Engineer: The target is a LacI family transcriptional regulator from Bacillaceae.

Target sequence: MLVNRFVPEINNYVILDDVQGAKIATKHLTDLGHQRIAHISGPLYTGTGISRFKGYREGLQEERITFNPSYVQESQYTVESGYVSMQKLLELPTPPTAIFASNIMTCLGAMKAIHDHGLIIPRDISLIGFHDVFFTSTLQPSLTTVKMPLYNMGRESVKKLIATINGEENENGLTISGASIVIRDSTSPPSI

Starting binder: DDDDFFDEESIFNLMIGKALAKLVKKGVSAKKIAKIVSTLPDELHGSILKKLYKSLGGKNAKKNKKIIEEVKKHLEKIAKENQ

The two are predicted to dock like this:
């Protein structure tokens, strides 16, 4: 049984709402009309892998899209593993029309695999990534992403670390809200 | 130099790495450092540890590398316990 490592009532951690972030990514694709939505996940023994996969499944469920296990590829947050995962998705009898990739390095691998298959993003396959970094706006196509509030998380994490070391009273855990979507050129409605 | 870009992820990694370096210099164990890092986004652990190493300073490179290796060992142990 995989369990979220962060239980608010027993910790003083600062965490991101990865479930909500992944739901935002998935709902962006369903709002565009995609039905065949795949997820290239991080390792499912990690907290981020579990949470983002959960958000993907919840996003599909809320839109009444049947979960298809063959549309999930467990990956390792690397370009190479993202490439291999995307190849497997492209080789399915009914390939997905949209991909939610669990981080930006995975997106890079997926983009290369799609290109090597002779397909065009977003015309043939939509791609959305998790976290936004300096080069996501300069890729071709520029990458639609979920932007997590990492600066605020960092600030609050440092405050709590310093307080704990100084022997100050522990507060309840803090979930940093503020996940948002940055829409760029890598997502579109599915082709007919 | 790519590690010093001013996006939120790079700033986050730097902030955390510097804070962890202060904790290490105050004698906080590699095991406790690993527990803290394990609460942070998993895909950023490597980048955070790189910033931690850089923030510890170069005068004791062998000692600092050993600290990073110990933190990595504890992180791997924590990850296996979650399987």
């Amino acid at each position: 049984m995989l369990v979220n490592r962060f239980v608010p009532e027993i910790n003083n951690y600062v965490i991101l709402d990865d479930v909500q972030g992944a739901k935002i990514a998935t709902k962006h694709l369903t709002d565009l009309g995609h039905q065949r939505i795949a997820h290239i996940s991080g390792p499912l023994y990690t907290g981020t892998g579990i949470s983002r996969f959960k958000g993907y499944r919840e996003g599909l469920q809320e839109e009444r899209i049947t979960f298809n296990p063959s549309y999930v590829q467990e990956s390792q947050y690397t370009v190479e593993s993202g490439y291999v995962s995307m190849q497997k998705l492209l080789e399915l009898p009914t390939p997905p029309t949209a991909i939610f990739a669990s981080n930006i390095m995975t997106c890079l691998g997926a983009m290369k695999a799609i290109h090597d298959h002779g397909l065009i993003i977003p015309r043939d396959i939509s791609l959305i990534g998790f976290h936004d970094v300096f080069f996501t706006s300069t890729l071709q196509p520029s990458l639609t992403t979920v932007k997590m509030p990492l600066y605020n998380m960092g600030r609050e994490s440092v405050k709590k670390l310093i307080a704990t070391i100084n022997g100050e009273e522990n507060e309840n855990g803090l979930t940093i809200s503020g996940a948002s979507i940055v829409i760029r050129d890598s997502t579109s409605p599915p082709s007919i | 130099d790519d590690d010093d870009f001013f996006d939120e992820e790079s700033i986050f990694n730097l902030m955390i790495g510097k804070a962890l370096a202060k904790l290490v210099k105050k004698g906080v164990s590699a095991k406790k450092i690993a527990k803290i890092v394990s609460t942070l986004p998993d895909e950023l652990h490597g980048s955070i540890l790189k910033k931690l190493y850089k923030s510890l300073g170069g005068k004791n490179a062998k000692k600092n590398k050993k600290i990073i290796e110990e933190v990595k060992k504890h992180l791997e142990k924590i990850a296996k316990e979650n399987q």

Analyst: All structures and binding outcomes here are computed predictions, not assay measurements.

Engineer: The first step is E43I, in the binder's third helix. What does the glutamate touch, and what happens without it?

Analyst: It forms a salt bridge with target R52, hydrogen-bonds to H131 and rests against Y77. The variant is expected to be a much weaker binder than the starting design, which remains our template. No reliable pose emerges, probably because isoleucine can make neither polar interaction.

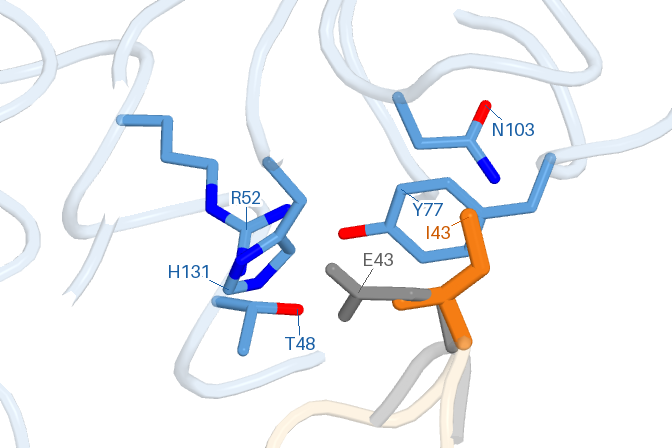
E43I, with the old side chain gray, the new one orange, and target residues including R52, Y77 and H131 blue. These views use one predicted model apiece and draw its polar contacts as dashes; the discussion ignores those that don't recur across predictions.

Engineer: What about D42T, next door?

Analyst: Binder D42 sits against target T46 and T48, hydrogen-bonding to the G47 and T48 backbone and the T48 side chain. With threonine, a far weaker binder is expected, and its placement is uncertain. Aspartate likely caps the start of this target helix, where exposed backbone NH groups suit a carboxylate better than a neutral hydroxyl.

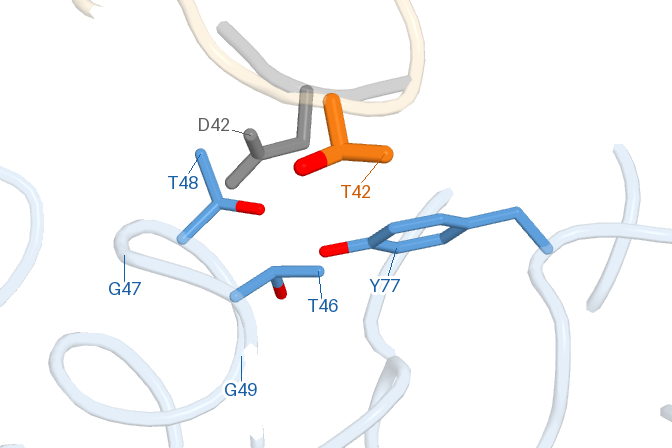
D42T beside target T46, G47 and T48.

Engineer: How does L20R fare, in the binder's first helix?

Analyst: The leucine only grazes target L161. The substitution is expected to give a much weaker binder, with no dependable pose. So slight a contact doesn't explain the loss; perhaps the leucine supports the binder's own fold.

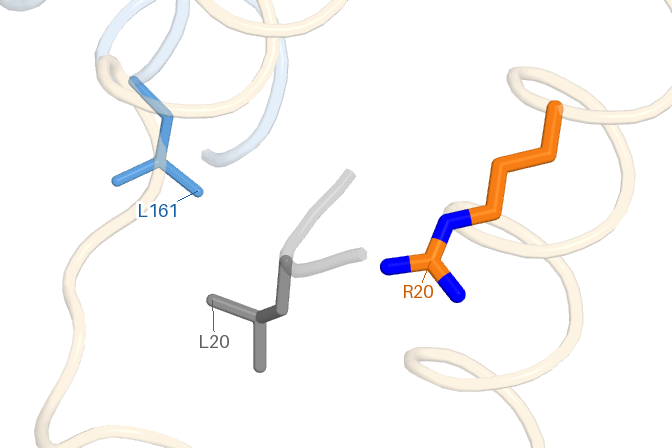
L20R near target L161.

Engineer: And E9R, in the same helix?

Analyst: Binder E9 lies against target V133 and L150. Arginine is expected to make this a far weaker binder, and the complex is left poorly defined. No salt bridge is lost, so the cause is unclear, though the longer, oppositely charged side chain may fit badly.

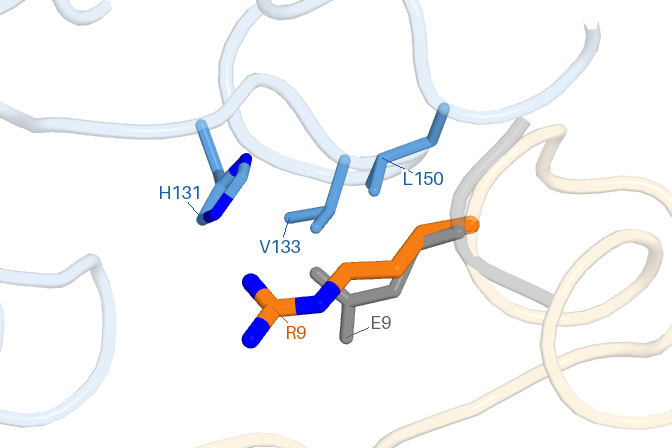
E9R with target H131, V133 and L150.

Engineer: What does E8Y do?

Analyst: Binder E8, early in the first helix, hydrogen-bonds to the backbone of target L150 and Y151 and leans on Y151. A much weaker binder is expected, without a convincing pose. The bulky ring probably cannot reproduce the carboxylate's hold on that backbone.

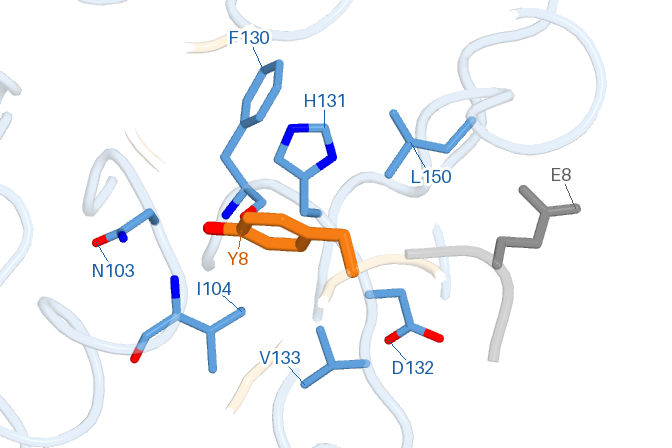
E8Y among target residues including H131, V133 and L150.

Engineer: Further along that helix comes A19L.

Analyst: The alanine touches target L161. This variant is expected to be a far weaker binder than the template and cannot be placed reliably. The helices may approach too closely here to admit leucine.

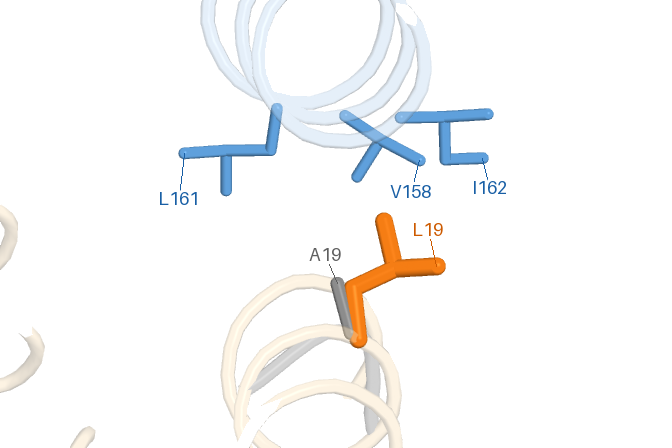
A19L facing target V158, L161 and I162.

Engineer: Back at binder position 8, what about E8V?

Analyst: It replaces the same glutamate that bonds to the target's L150 and Y151 backbone. The expectation is a much weaker binder, with no settled pose. Since a small side chain fares poorly as well as a large one, the missing hydrogen bonds are a likelier cause than bulk.

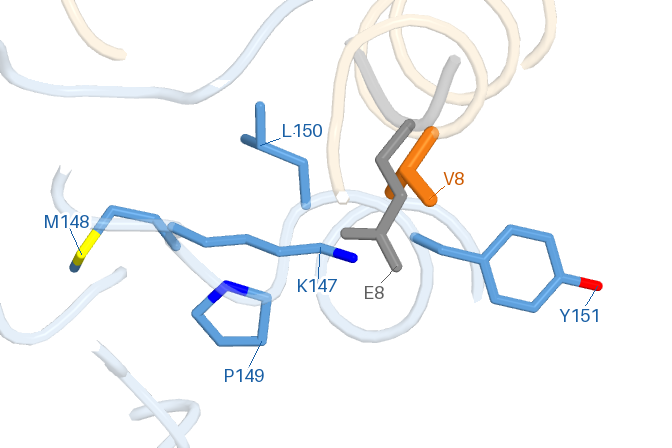
E8V beside target K147, L150 and Y151.

Engineer: What happens with K35A, in the binder's second helix?

Analyst: The lysine has no consistent contact with the target. The alanine variant is expected to be a much stronger binder and becomes the template. A35 now meets target I10, while binder A79 loses its contact with target Y45. Removing a long, charged side chain may let the helix settle against the target loop, although these small contact changes hardly explain so large a gain.

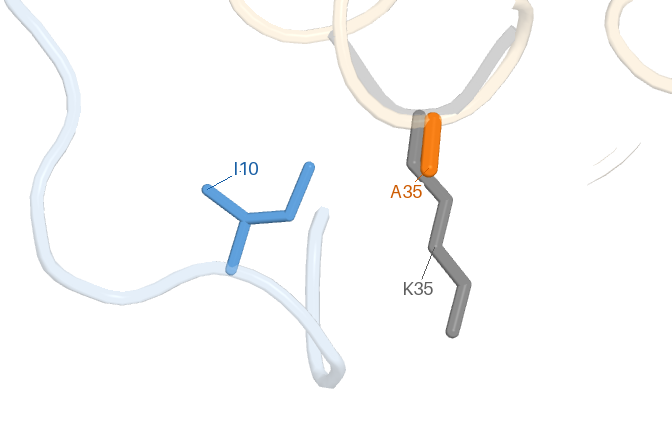
K35A next to target I10.

Engineer: With K35A carried forward, what does D7L do?

Analyst: Binder D7, in the loop before the first helix, touches target V133 and F134 and hydrogen-bonds to the F134 backbone. Leucine is expected to yield a far weaker binder, with no trustworthy pose. Despite the hydrophobic neighbours, the backbone hydrogen bond seems to be what matters.

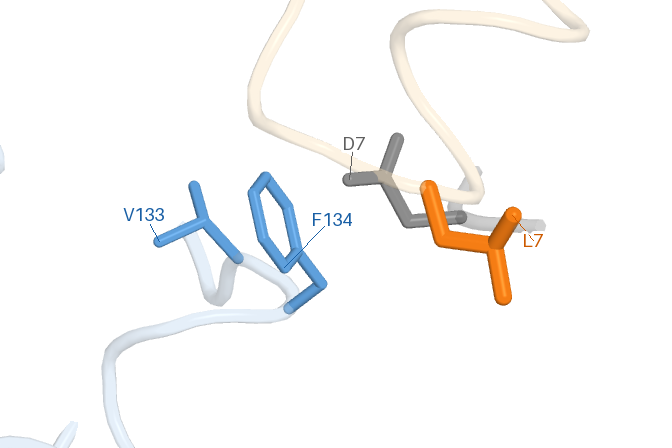
D7L beside target V133 and F134.

Engineer: How does A19L behave on this template?

Analyst: Here the alanine contacts both V158 and L161 of the target. Again a much weaker binder is expected, and its position is unresolved. K35A apparently makes no extra room at this spot.

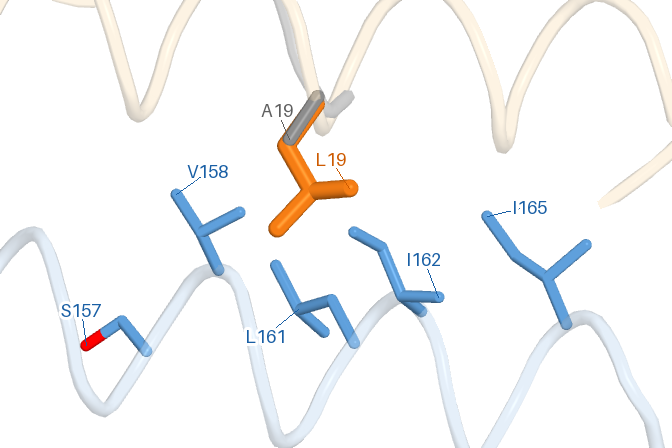
A19L with target residues including V158, L161 and I165.

Engineer: The next step is L40Y, in the loop between the binder's second and third helices.

Analyst: The leucine just brushes target M153 and S157. With tyrosine the design is expected to be a stronger binder, so the template now includes L40Y. The ring packs against both residues, binder M15 gains contact with target V158, and binder D42 adds a backbone hydrogen bond to target T48. Tyrosine plausibly fills space that leucine leaves open.

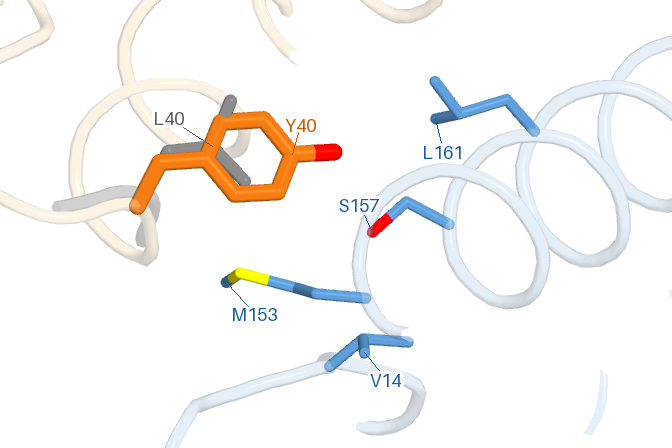
L40Y against target M153 and S157.

Engineer: What about D7P?

Analyst: The aspartate still contacts target V133 and F134 and bonds to the F134 backbone. Proline is expected to produce a much weaker binder. It touches F134 without that hydrogen bond, and binder E8 loses its bonds to the target backbone too. Binder F5 moves from target F134 to M105, V133 and F135. Together with D7L, this suggests that aspartate holds the whole segment in register.

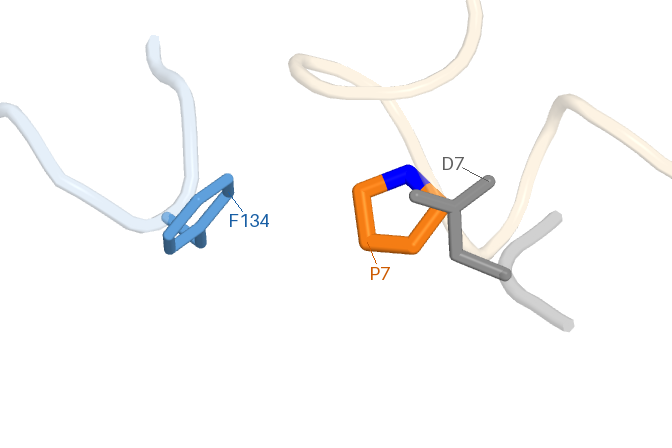
D7P next to target F134.

Engineer: And Y40R?

Analyst: The tyrosine rests on target M153 and S157. A far weaker binder is expected from arginine, and no clear pose is found. Length alone seems insufficient, and a charge is probably unwelcome on this partly hydrophobic patch.

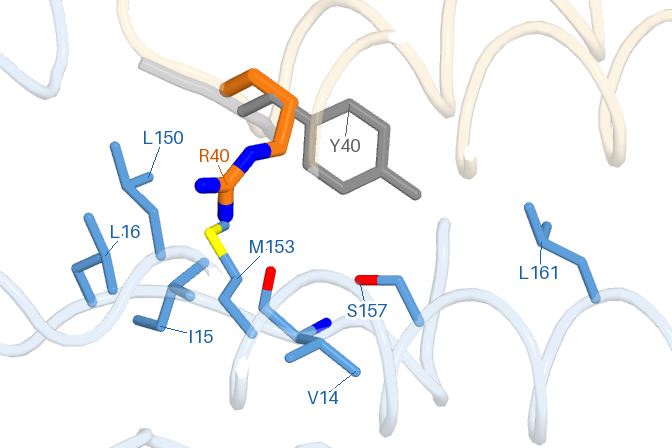
Y40R among target residues including V14, M153 and S157.

Engineer: What happens with the pair E8K/M15G?

Analyst: In this template, binder E8 has a salt bridge to target K147 alongside its bonds to the L150 and Y151 backbone. Binder M15, in the first helix, spans target Y151, G154, R155 and V158. Together the substitutions are expected to make a much weaker binder. The pose shifts, K8 finds no lasting partner, G15 scarcely reaches V158, and binder D7 lets go of target F134. Charge repulsion and lost packing are both plausible, but their shares can't be separated.

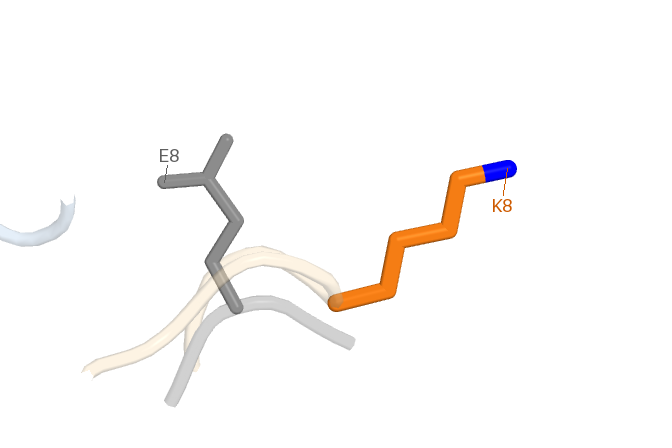
The E8K substitution in the binder.

Engineer: How does F12W fare, in the same helix?

Analyst: The phenylalanine nestles against target L150, M153 and G154. The variant is expected to be a far weaker binder. Tryptophan lies over target Y151, G154, R155 and V158 instead, and binder D7 and E8 lose their hydrogen bonds to the target backbone. The larger ring probably doesn't fit the original hollow and pulls its neighbours out of place.

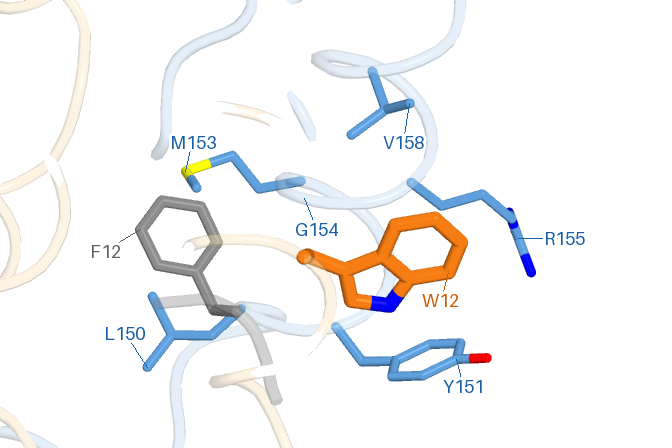
F12W with target L150, Y151, M153, G154, R155 and V158.

Engineer: What about F12M/A19T?

Analyst: Binder F12 occupies that same hollow, and A19 touches target L161. Here too a much weaker binder is expected. Both new residues keep the old partners, and binder Y40 gains a hydrogen bond to target S157. However, binder D7 loses its bond to target F134, and binder M15 parts from target R155 and V158. Either substitution could be disturbing how the helix sits.

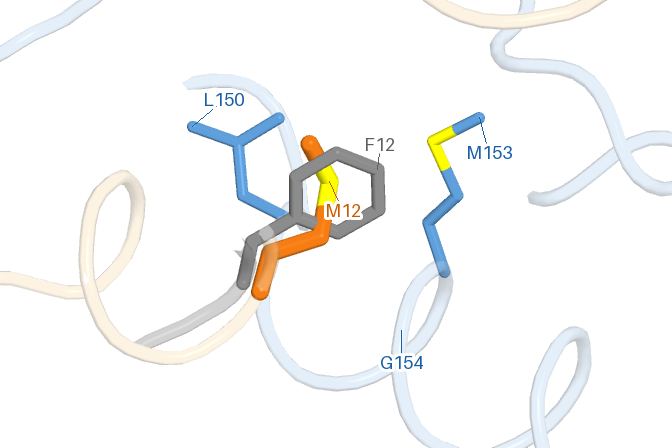
F12M against target L150, M153 and G154.

Engineer: And K22L/L23M, toward the end of the binder's first helix?

Analyst: K22 makes only glancing contact with target I165, while L23 lies against L161, T164 and I165. This pair is expected to give a stronger binder and joins the template. L22 now packs against I165, and M23 keeps its predecessor's partners. Better hydrophobic cover around I165 is a reasonable explanation, though neither substitution can be credited alone.

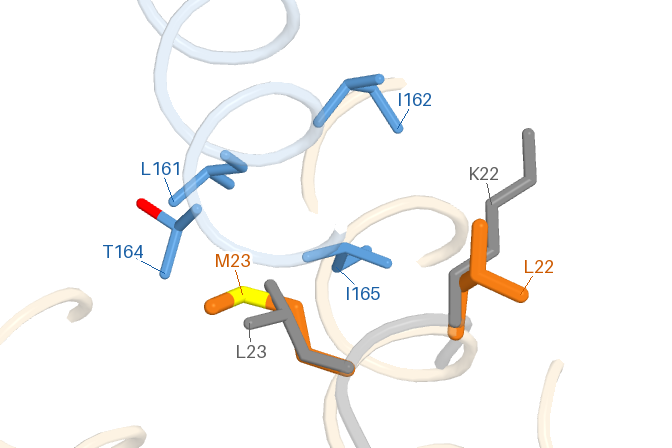
K22L/L23M beside target L161, I162, T164 and I165.

Engineer: What does Y40L do in this setting?

Analyst: It removes the ring from target M153 and S157 and restores the original residue. The result is expected to be a weaker binder, so tyrosine stays. Leucine hardly reaches either partner, and binder M15, M23 and E43 lose contact with target V158, T164 and N103, respectively, although E43 gains a hydrogen bond to H131. This supports the idea that tyrosine helps seat the wider interface.

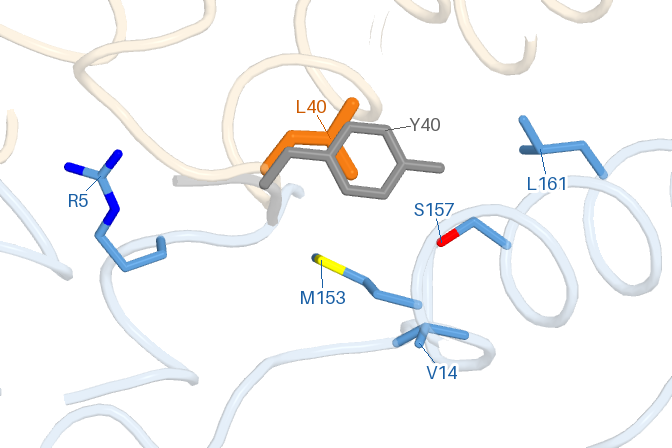
Y40L near target M153 and S157.

Engineer: Which design comes out best overall?

Analyst: The one carrying K22L/L23M/K35A/L40Y. It is expected to be a much stronger binder than the starting design, and its interface is predicted with confidence.

Final binder: DDDDFFDEESIFNLMIGKALALMVKKGVSAKKIAAIVSTYPDELHGSILKKLYKSLGGKNAKKNKKIIEEVKKHLEKIAKENQ

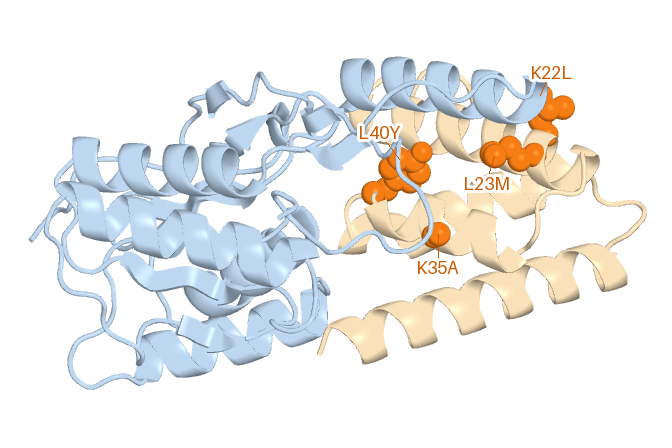
The final complex, with the target pale blue, the binder pale orange and the substituted side chains as orange spheres.

Engineer: So what does this target want from a binder?

Analyst: The predictions favor acidic anchors around a closely fitted hydrophobic face. Binder D7, E8 and D42 hydrogen-bond to the target backbone at F134, L150 and Y151, and G47 and T48, respectively. Binder E8 and E43 also pair with target K147 and R52.

Along the target helix from L150 to I165, they favor a binder with phenylalanine at 12, a small alanine at 19 and tyrosine at 40. Methionine at 15, leucine at 22 and methionine at 23 also suit this face, though that evidence comes from paired substitutions. At binder position 35, near the target's E9 and I10 loop, alanine is preferred to lysine.

They argue against replacing the binder's acidic anchors, adding bulk at 12 or 19, and putting arginine at 9, 20 or 40. The predicted gains come from steps that involve a position with little or no target contact and leave the anchors in place.